Reading the interface of a minibinder against a peptidylprolyl isomerase

The starting design is a 75-residue, three-helix minibinder that lays its first helix against a helical surface of a peptidylprolyl isomerase from the Microgenomates group. All structures and outcomes here are model predictions, and experiments might show otherwise.

Target: MAKKNEEVIELWVTWQKVAAVALLLGLFWYRTNSWPVVAVVNGVPVTRFELNQLMYEKVGQDAIEDLLTDKIINQEIISRRIKVTDGEVADKLKNLKQQIGSEEGYQQALAIQGMTEAQLLGRIKLQLALEKMVDPSTDSAKLQQAVGDLVQSWREKAIVWRVTSGQK

Starting design: SGGIYEFQFAILIVKLIREAKKLGLSPEEIKEVVEEFIEEVFEANKDKPFFNYEENKKKYEKYLEKAKEIAKEKQ

Predicted complex (target, then binder):
Amino acid sequence: MAKKNEEVIELWVTWQKVAAVALLLGLFWYRTNSWPVVAVVNGVPVTRFELNQLMYEKVGQDAIEDLLTDKIINQEIISRRIKVTDGEVADKLKNLKQQIGSEEGYQQALAIQGMTEAQLLGRIKLQLALEKMVDPSTDSAKLQQAVGDLVQSWREKAIVWRVTSGQK
Amino acid sequence: SGGIYEFQFAILIVKLIREAKKLGLSPEEIKEVVEEFIEEVFEANKDKPFFNYEENKKKYEKYLEKAKEIAKEKQ
């Protein structure tokens, strides 16, 4: 009994420290939205690590390539001092909405692409910037192809170092 | 991720569905028309530098499911 009381007191103080650490870890995971277990299937946990590995294998390569392309385009926008105003973006958006002719149709087009209006606005801004870097004499019918050719040429010239511990 | 060109493609799909509804096509007939349209656009654009064939192929069923839902909606 006396020995048990001393062990209980020491355990209680250690338990307080363990609880404080658990609360800090819990707050960290809550604030970062990085919970270590995302599901349980028949009593077997699915960890966030397993989910992230599967997602990286399925989509990670495409996402990396998209980010590389975005970085290359942004480098050219900065070096060439290209400016796209909010007014220009709004005018293009208005034109796209007029092509559809209704707010319902516009929302359906967003739904087909799985895209928010904010994402669309960002892509409009990027496209307008790219169009300002194409030869001004380019026929409007060939503008999409000219932009694509330009971006492709930049990608072919870019020096890219990929950091990998498991690169393929 | 798609760009503005993918959104313009979605505009064309929505317009195609709306015209098909005006012509009185059934939802199943509209689905078939949209499917053929998507396949023709894929073929016409597969060699273009900015067209990501593999990404759009992965989106194919998603486009078709959304088109079926829209085809069933009341005008």

On that first helix, the binder's Ile4, Phe7 and Ile11 gather around the target's Leu96, while its Ala10 and Val14 lie against the target's Ala109. The binder's third helix leans on the target's Ile112 and Gln113, and its loop residue Phe50 rests on the target's Gly148. Each round makes replacements in the binder and compares the result with the parent sequence, meaning the best design so far.

The first round builds K15Y+K74L from the starting design. Lys15, on the first helix, hydrogen-bonds to the backbone of the target's Gln99, while Lys74, on the third, has no lasting contact. The variant is predicted to be the weaker binder. It cannot be placed reliably on the target, perhaps because a stiff tyrosine cannot reproduce lysine's flexible reach to the backbone.

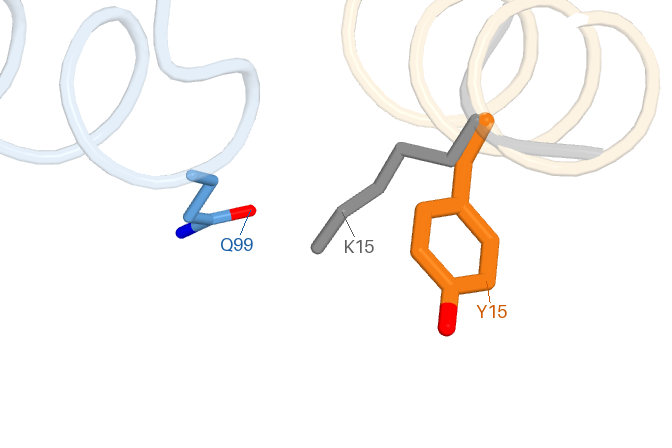
K15Y near the target's Gln99, overlaid on the parent's pose, with the old side chain gray, the new one orange and target residues blue. Here and below, any dashes link polar atoms that lie close in one sampled model; the text goes by what most predictions agree on, which may be fewer bonds.

Next comes I4K+K58T. Ile4 packs against the target's Lys92, Leu96, Ile124 and Gln127, and Lys58, on the third helix, forms a salt bridge with the target's Asp62. The predicted effect is to weaken binding. No dependable pose emerges. Putting charge into a largely hydrophobic patch and removing an ion pair could both contribute.

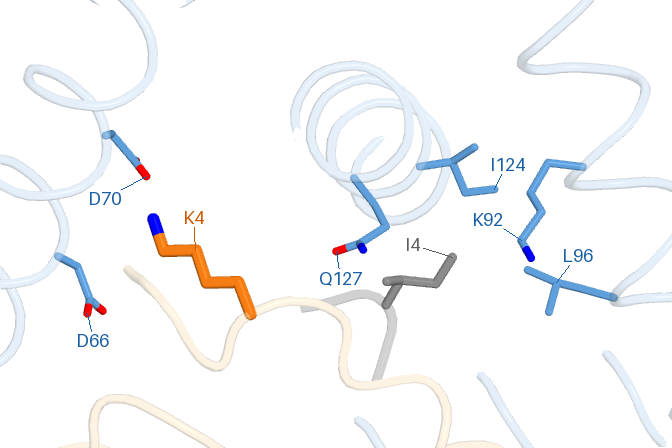
I4K, overlaid on the parent's pose, with the target's Lys92, Leu96, Ile124 and Gln127.

In A10K+V14K, Ala10 starts against the target's Ala109 and Ile112, and Val14 against its Gly105, Gln108 and Ala109. The pair weakens predicted binding, and the placement becomes uncertain. The helices meet closely here, probably leaving little room for long, charged side chains.

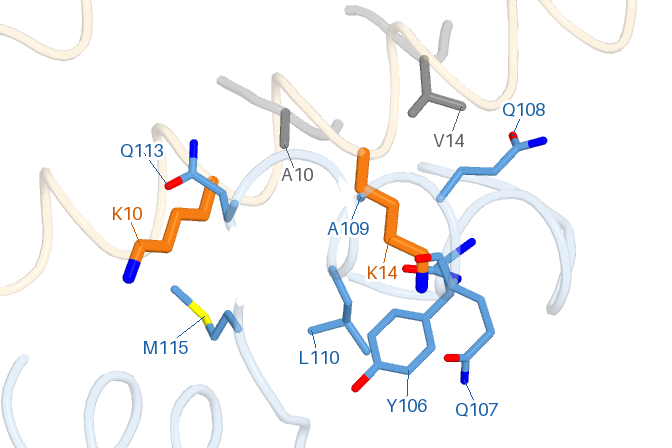
A10K+V14K, overlaid on the parent's pose, near the target's Gln108, Ala109 and Gln113.

G2P+P49I alters two loop residues: Gly2 grazes the target's Arg123, and Pro49 grazes its Asp149. Should the binder carry both, its affinity is expected to rise. Pro2 now meets the target's Ile73, Ile49 lies on its Gly148, and the binder's Ile4 also reaches the target's Arg123. Proline may steady the chain's start, and isoleucine may cover the surface that glycine leaves open. The variant becomes the parent sequence.

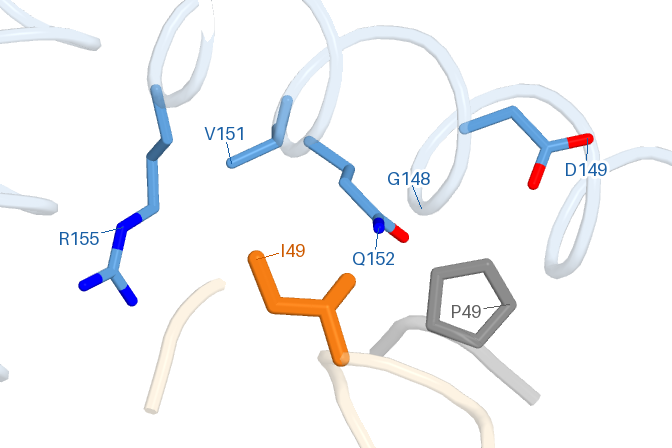
P49I with the target's Gly148, Asp149, Val151 and Gln152.

The following round tries E6D+F7L. Glu6 makes a backbone hydrogen bond to the target's Gln113 and a salt bridge with its Arg123. Phe7 sits among the target's Leu96, Ile100, Tyr106, Ala109, Leu110 and Leu120. With these replacements, modelled recognition deteriorates sharply, leaving no trustworthy pose. Leucine may underfill the ring's pocket, and the shorter aspartate may miss the arginine.

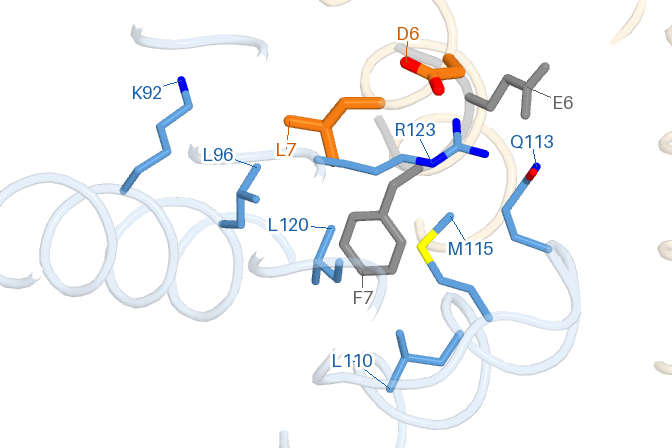
E6D+F7L, overlaid on the parent's pose, with the target's Leu96, Leu110, Leu120 and Arg123.

E6I+A10F is built from the same parent, where Glu6 engages the target's Gln113 and Arg123, and Ala10 touches its Ala109, Ile112 and Gln113. It is predicted to be by far the weaker binder, and its position is unresolved. A phenyl ring probably crowds the space alanine occupied, although the lost salt bridge could also matter.

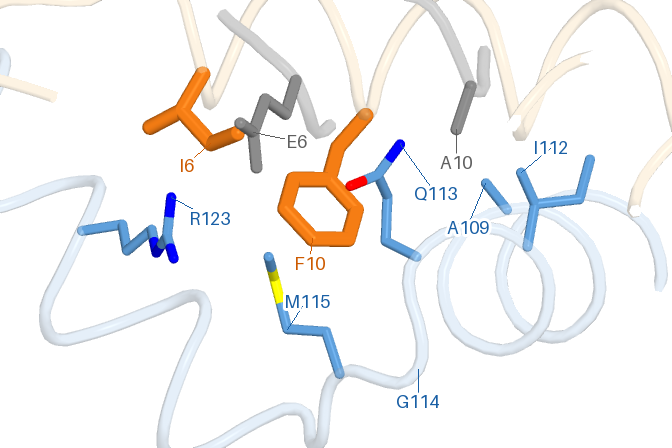
E6I+A10F, overlaid on the parent's pose, near the target's Ala109, Ile112, Gln113 and Arg123.

I4V+A10S changes Ile4, which contacts the target's Leu96, Arg123, Ile124 and Gln127, along with Ala10 beside the target's Ala109, Ile112 and Gln113. The predicted effect is to strengthen binding greatly. The pose shifts, and Val4 gives up Leu96 but keeps its other partners. Ser10 still packs on Ala109 and Ile112 and now hydrogen-bonds to Gln113. The binder's Pro2 gains contact with the target's Gln113 and Met115, plus a backbone hydrogen bond to its Arg123. A trimmer side chain and a small hydroxyl may together seat the helix better. Both replacements join the parent sequence.

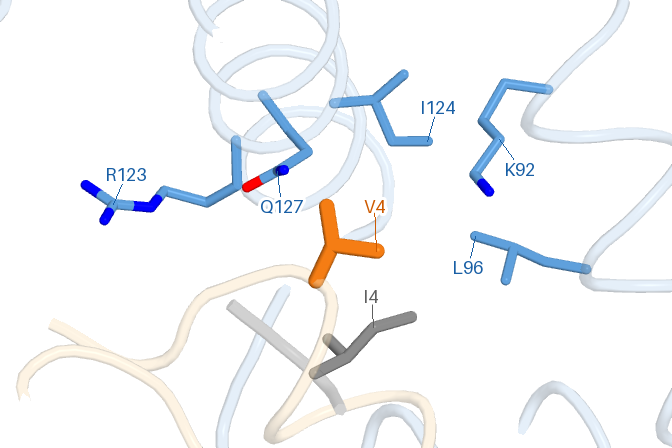
I4V, with the old binder laid onto the new pose, beside the target's Leu96, Arg123, Ile124 and Gln127.

S10K+E28K replaces that serine, bonded to the target's Gln113, and the second helix's Glu28, which touches the target's Val41. The pair greatly weakens predicted binding, and no reliable pose remains. Both variants with lysine at position 10 have fared poorly, which suggests a tight site, though neither isolates the change.

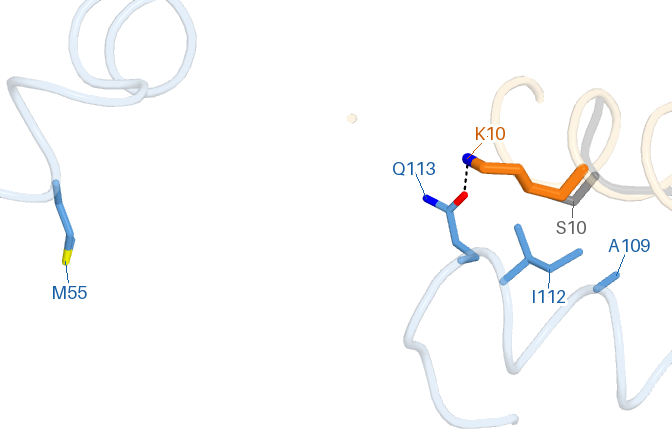
S10K with the target's Ala109, Ile112 and Gln113.

In F42Y+Y53T, the second helix's Phe42 begins against the target's Leu54 and Met55, and the third helix's Tyr53 bonds through its backbone to the target's Gln144. With both replaced, affinity is expected to rise. Tyr42 has no persistent contact, while Thr53 keeps the backbone bond and adds a side-chain hydrogen bond to Gln144. The target's Ile100 also trades contact with the binder's Val14 for contact with its Phe7. Threonine's short reach plausibly suits the nearby glutamine, but the credit cannot be divided. This becomes the parent sequence.

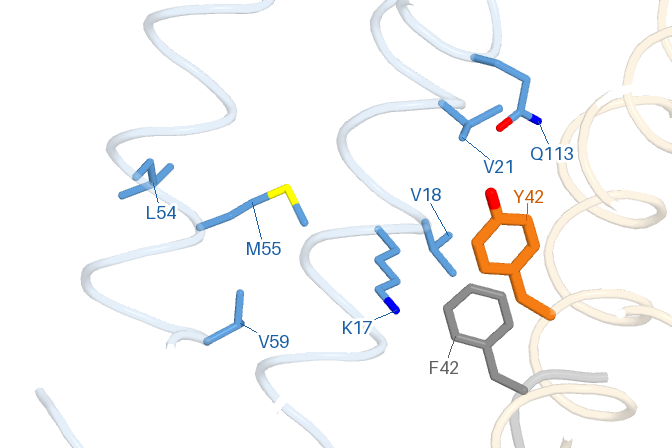
F42Y with the target's Leu54, Met55 and Val59.

E6L+N52H involves Glu6, with its backbone bond to the target's Gln113, and the loop residue Asn52, which brushes the target's Gln144. Should these replacements be made, recognition is predicted to deteriorate severely. Leu6 keeps the bond, and His52 only skims Gln144 and Gln145. However, the pose moves: the binder's Ser1 loses its backbone bond to the target's Asp66, and its Pro2 leaves the target's Gln113 and Met115. The local contacts do not explain that movement.

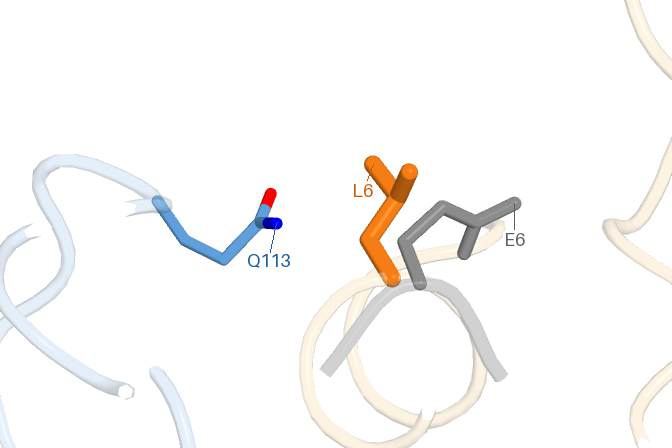
E6L beside the target's Gln113.

V14Y+F50Q is built next. Val14 lies on the target's Gly105, Gln108 and Ala109, and Phe50 covers its Val147, Gly148 and Val151. The variant is modelled as a much weaker binder, with no settled placement. Tyrosine may be too bulky for the first site, and glutamine too polar for the second.

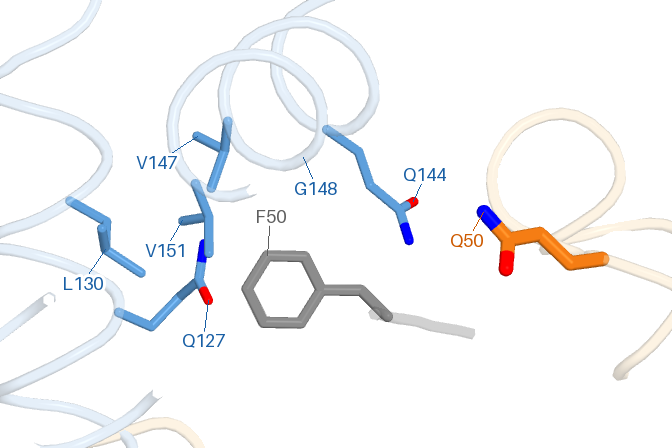
F50Q, overlaid on the parent's pose, with the target's Val147, Gly148 and Val151.

E6V+F7Y returns to Glu6, bonded to the target's Gln113, and Phe7, in the pocket lined by the target's Leu96, Leu110 and Leu120. The predicted effect is to weaken binding drastically, and the pose is uncertain. Tyrosine's hydroxyl may lack room or a partner in the pocket, and valine is less comfortable in a helix than glutamate.

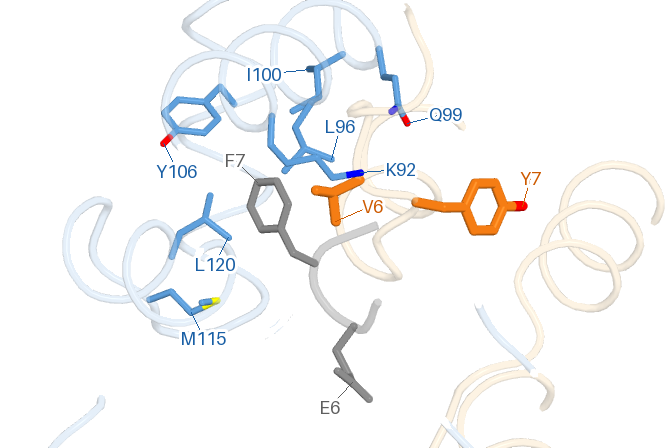
E6V+F7Y, overlaid on the parent's pose, near the target's Leu96, Ile100, Tyr106 and Leu120.

F9L+I11A replaces Phe9, only lightly touching the target's Gln113, and Ile11, packed against its Gln99 and Ile100. The pair substantially weakens predicted binding. Leu9 makes no regular contact, and Ala11 keeps only Ile100. In the shifted pose, the binder's Tyr63 gains the target's Ile112 and Gln113, but its Ser1, Lys15 and Ile49 lose the target's Asp66, Gln99 and Val151, respectively. The smaller side chains may no longer brace the helix.

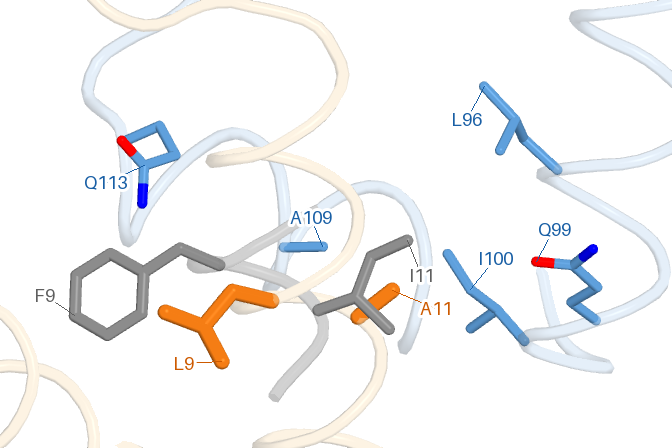
F9L+I11A with the target's Gln99, Ile100 and Gln113.

E6Q+F7K again alters Glu6, next to the target's Gln113, and Phe7, in the hydrophobic pocket. Should the binder carry both, its computed affinity falls steeply. No convincing pose is found, probably because burying lysine's charge among leucines is costly.

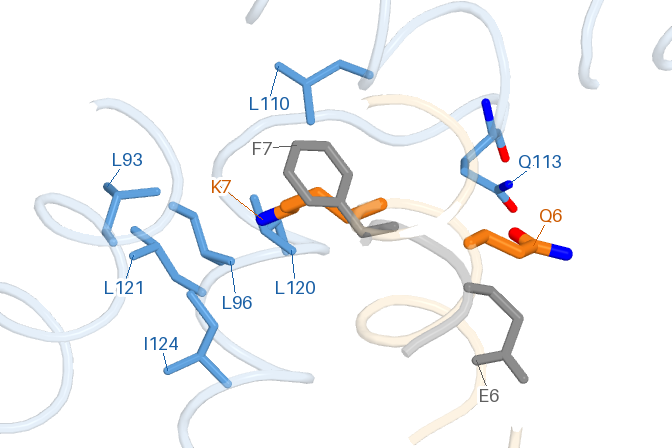
E6Q+F7K, overlaid on the parent's pose, with the target's Leu96, Leu110, Gln113 and Leu120.

In Q8F+S10T, Gln8 starts on the target's Leu96, and Ser10 against its Ala109, Ile112 and Gln113. With these replacements, predicted recognition deteriorates greatly. Phe8 meets Gln99 instead, while Thr10 keeps the hydrogen bond to Gln113 and packs on it too. The pose shifts, and the binder's Arg18 gains a salt bridge with the target's Glu104. However, its Phe7 leaves Leu96 for Gln113, and its Ser1 and Glu6 lose their backbone bonds. Added bulk at either position may push the helix out of its seat.

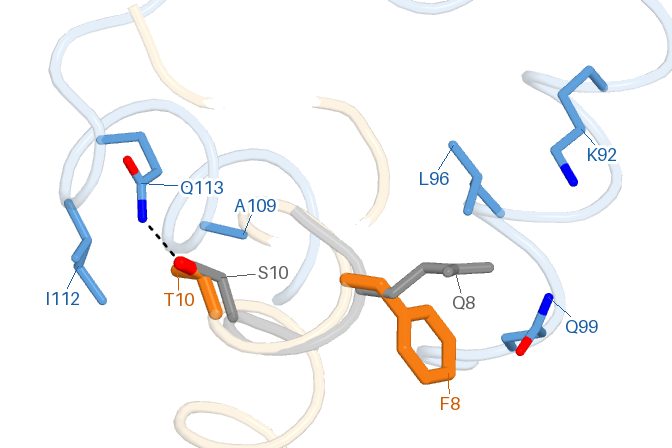
Q8F+S10T with the target's Leu96, Gln99, Ala109 and Gln113.

F7K+Q8M is built from the same parent, in which Phe7 fills the pocket and Gln8 adjoins it on the target's Leu96. The variant is predicted to be much the weaker binder and cannot be positioned reliably. Glu6 is untouched this time, which strengthens the inference that the pocket needs phenylalanine.

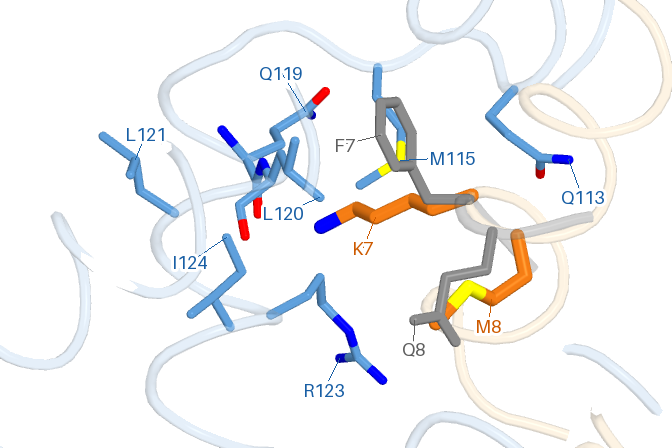
F7K+Q8M, overlaid on the parent's pose, near the target's Met115, Leu120 and Ile124.

V14S+E39F replaces Val14, on the target's Gly105, Gln108 and Ala109, and the second helix's Glu39, which has no consistent contact. The predicted effect is to weaken binding. In a shifted pose, Ser14 hydrogen-bonds to Gln108 and the backbone of Gly105 but no longer packs on Ala109, while Phe39 finds no steady partner. The new bonds may not repay the loss of valine's snug nonpolar fit.

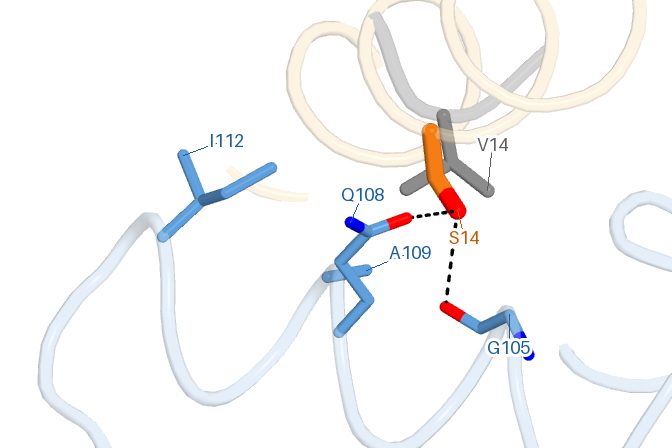
V14S with the target's Gly105, Gln108, Ala109 and Ile112.

The best design overall carries G2P+I4V+A10S+F42Y+P49I+Y53T. It has a confidently modelled interface and is predicted to bind far better than the starting design.

Final design: SPGVYEFQFSILIVKLIREAKKLGLSPEEIKEVVEEFIEEVYEANKDKIFFNTEENKKKYEKYLEKAKEIAKEKQ

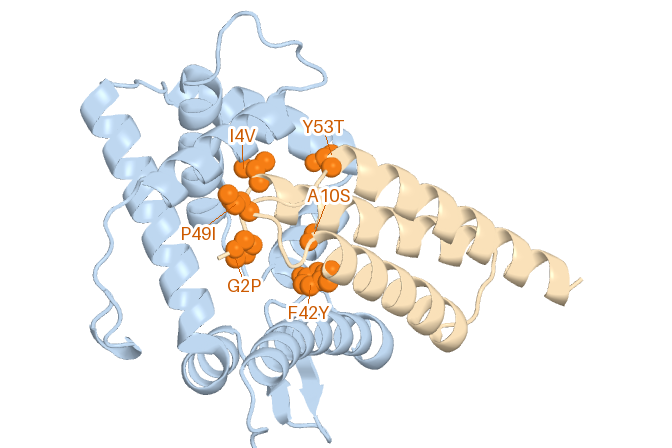
The whole final complex, with the target pale blue, the binder pale orange and the side chains that differ from the start as orange spheres.

Since all replacements came in pairs, preferences at single positions remain inferences. The predictions favor a first helix anchored by Phe7 in the target's pocket of Leu96, Ile100, Tyr106, Ala109, Leu110 and Leu120. Around that anchor, they favor compact nonpolar valines at binder positions 4 and 14, isoleucine at 11, and a small serine at 10 that can bond to the target's Gln113. They also favor keeping the binder's Glu6, Gln8 and Lys15, with proline at position 2.

At a second patch, the predictions favor the binder's hydrophobic Ile49 and Phe50 around the target's Val151, with Thr53 hydrogen-bonding to the target's Gln144. They argue against lysine at binder positions 4, 7, 10 and 14, added bulk at 8, 10 and 14, swapping Phe7 even for leucine or tyrosine, and trading close nonpolar packing for extra hydrogen bonds.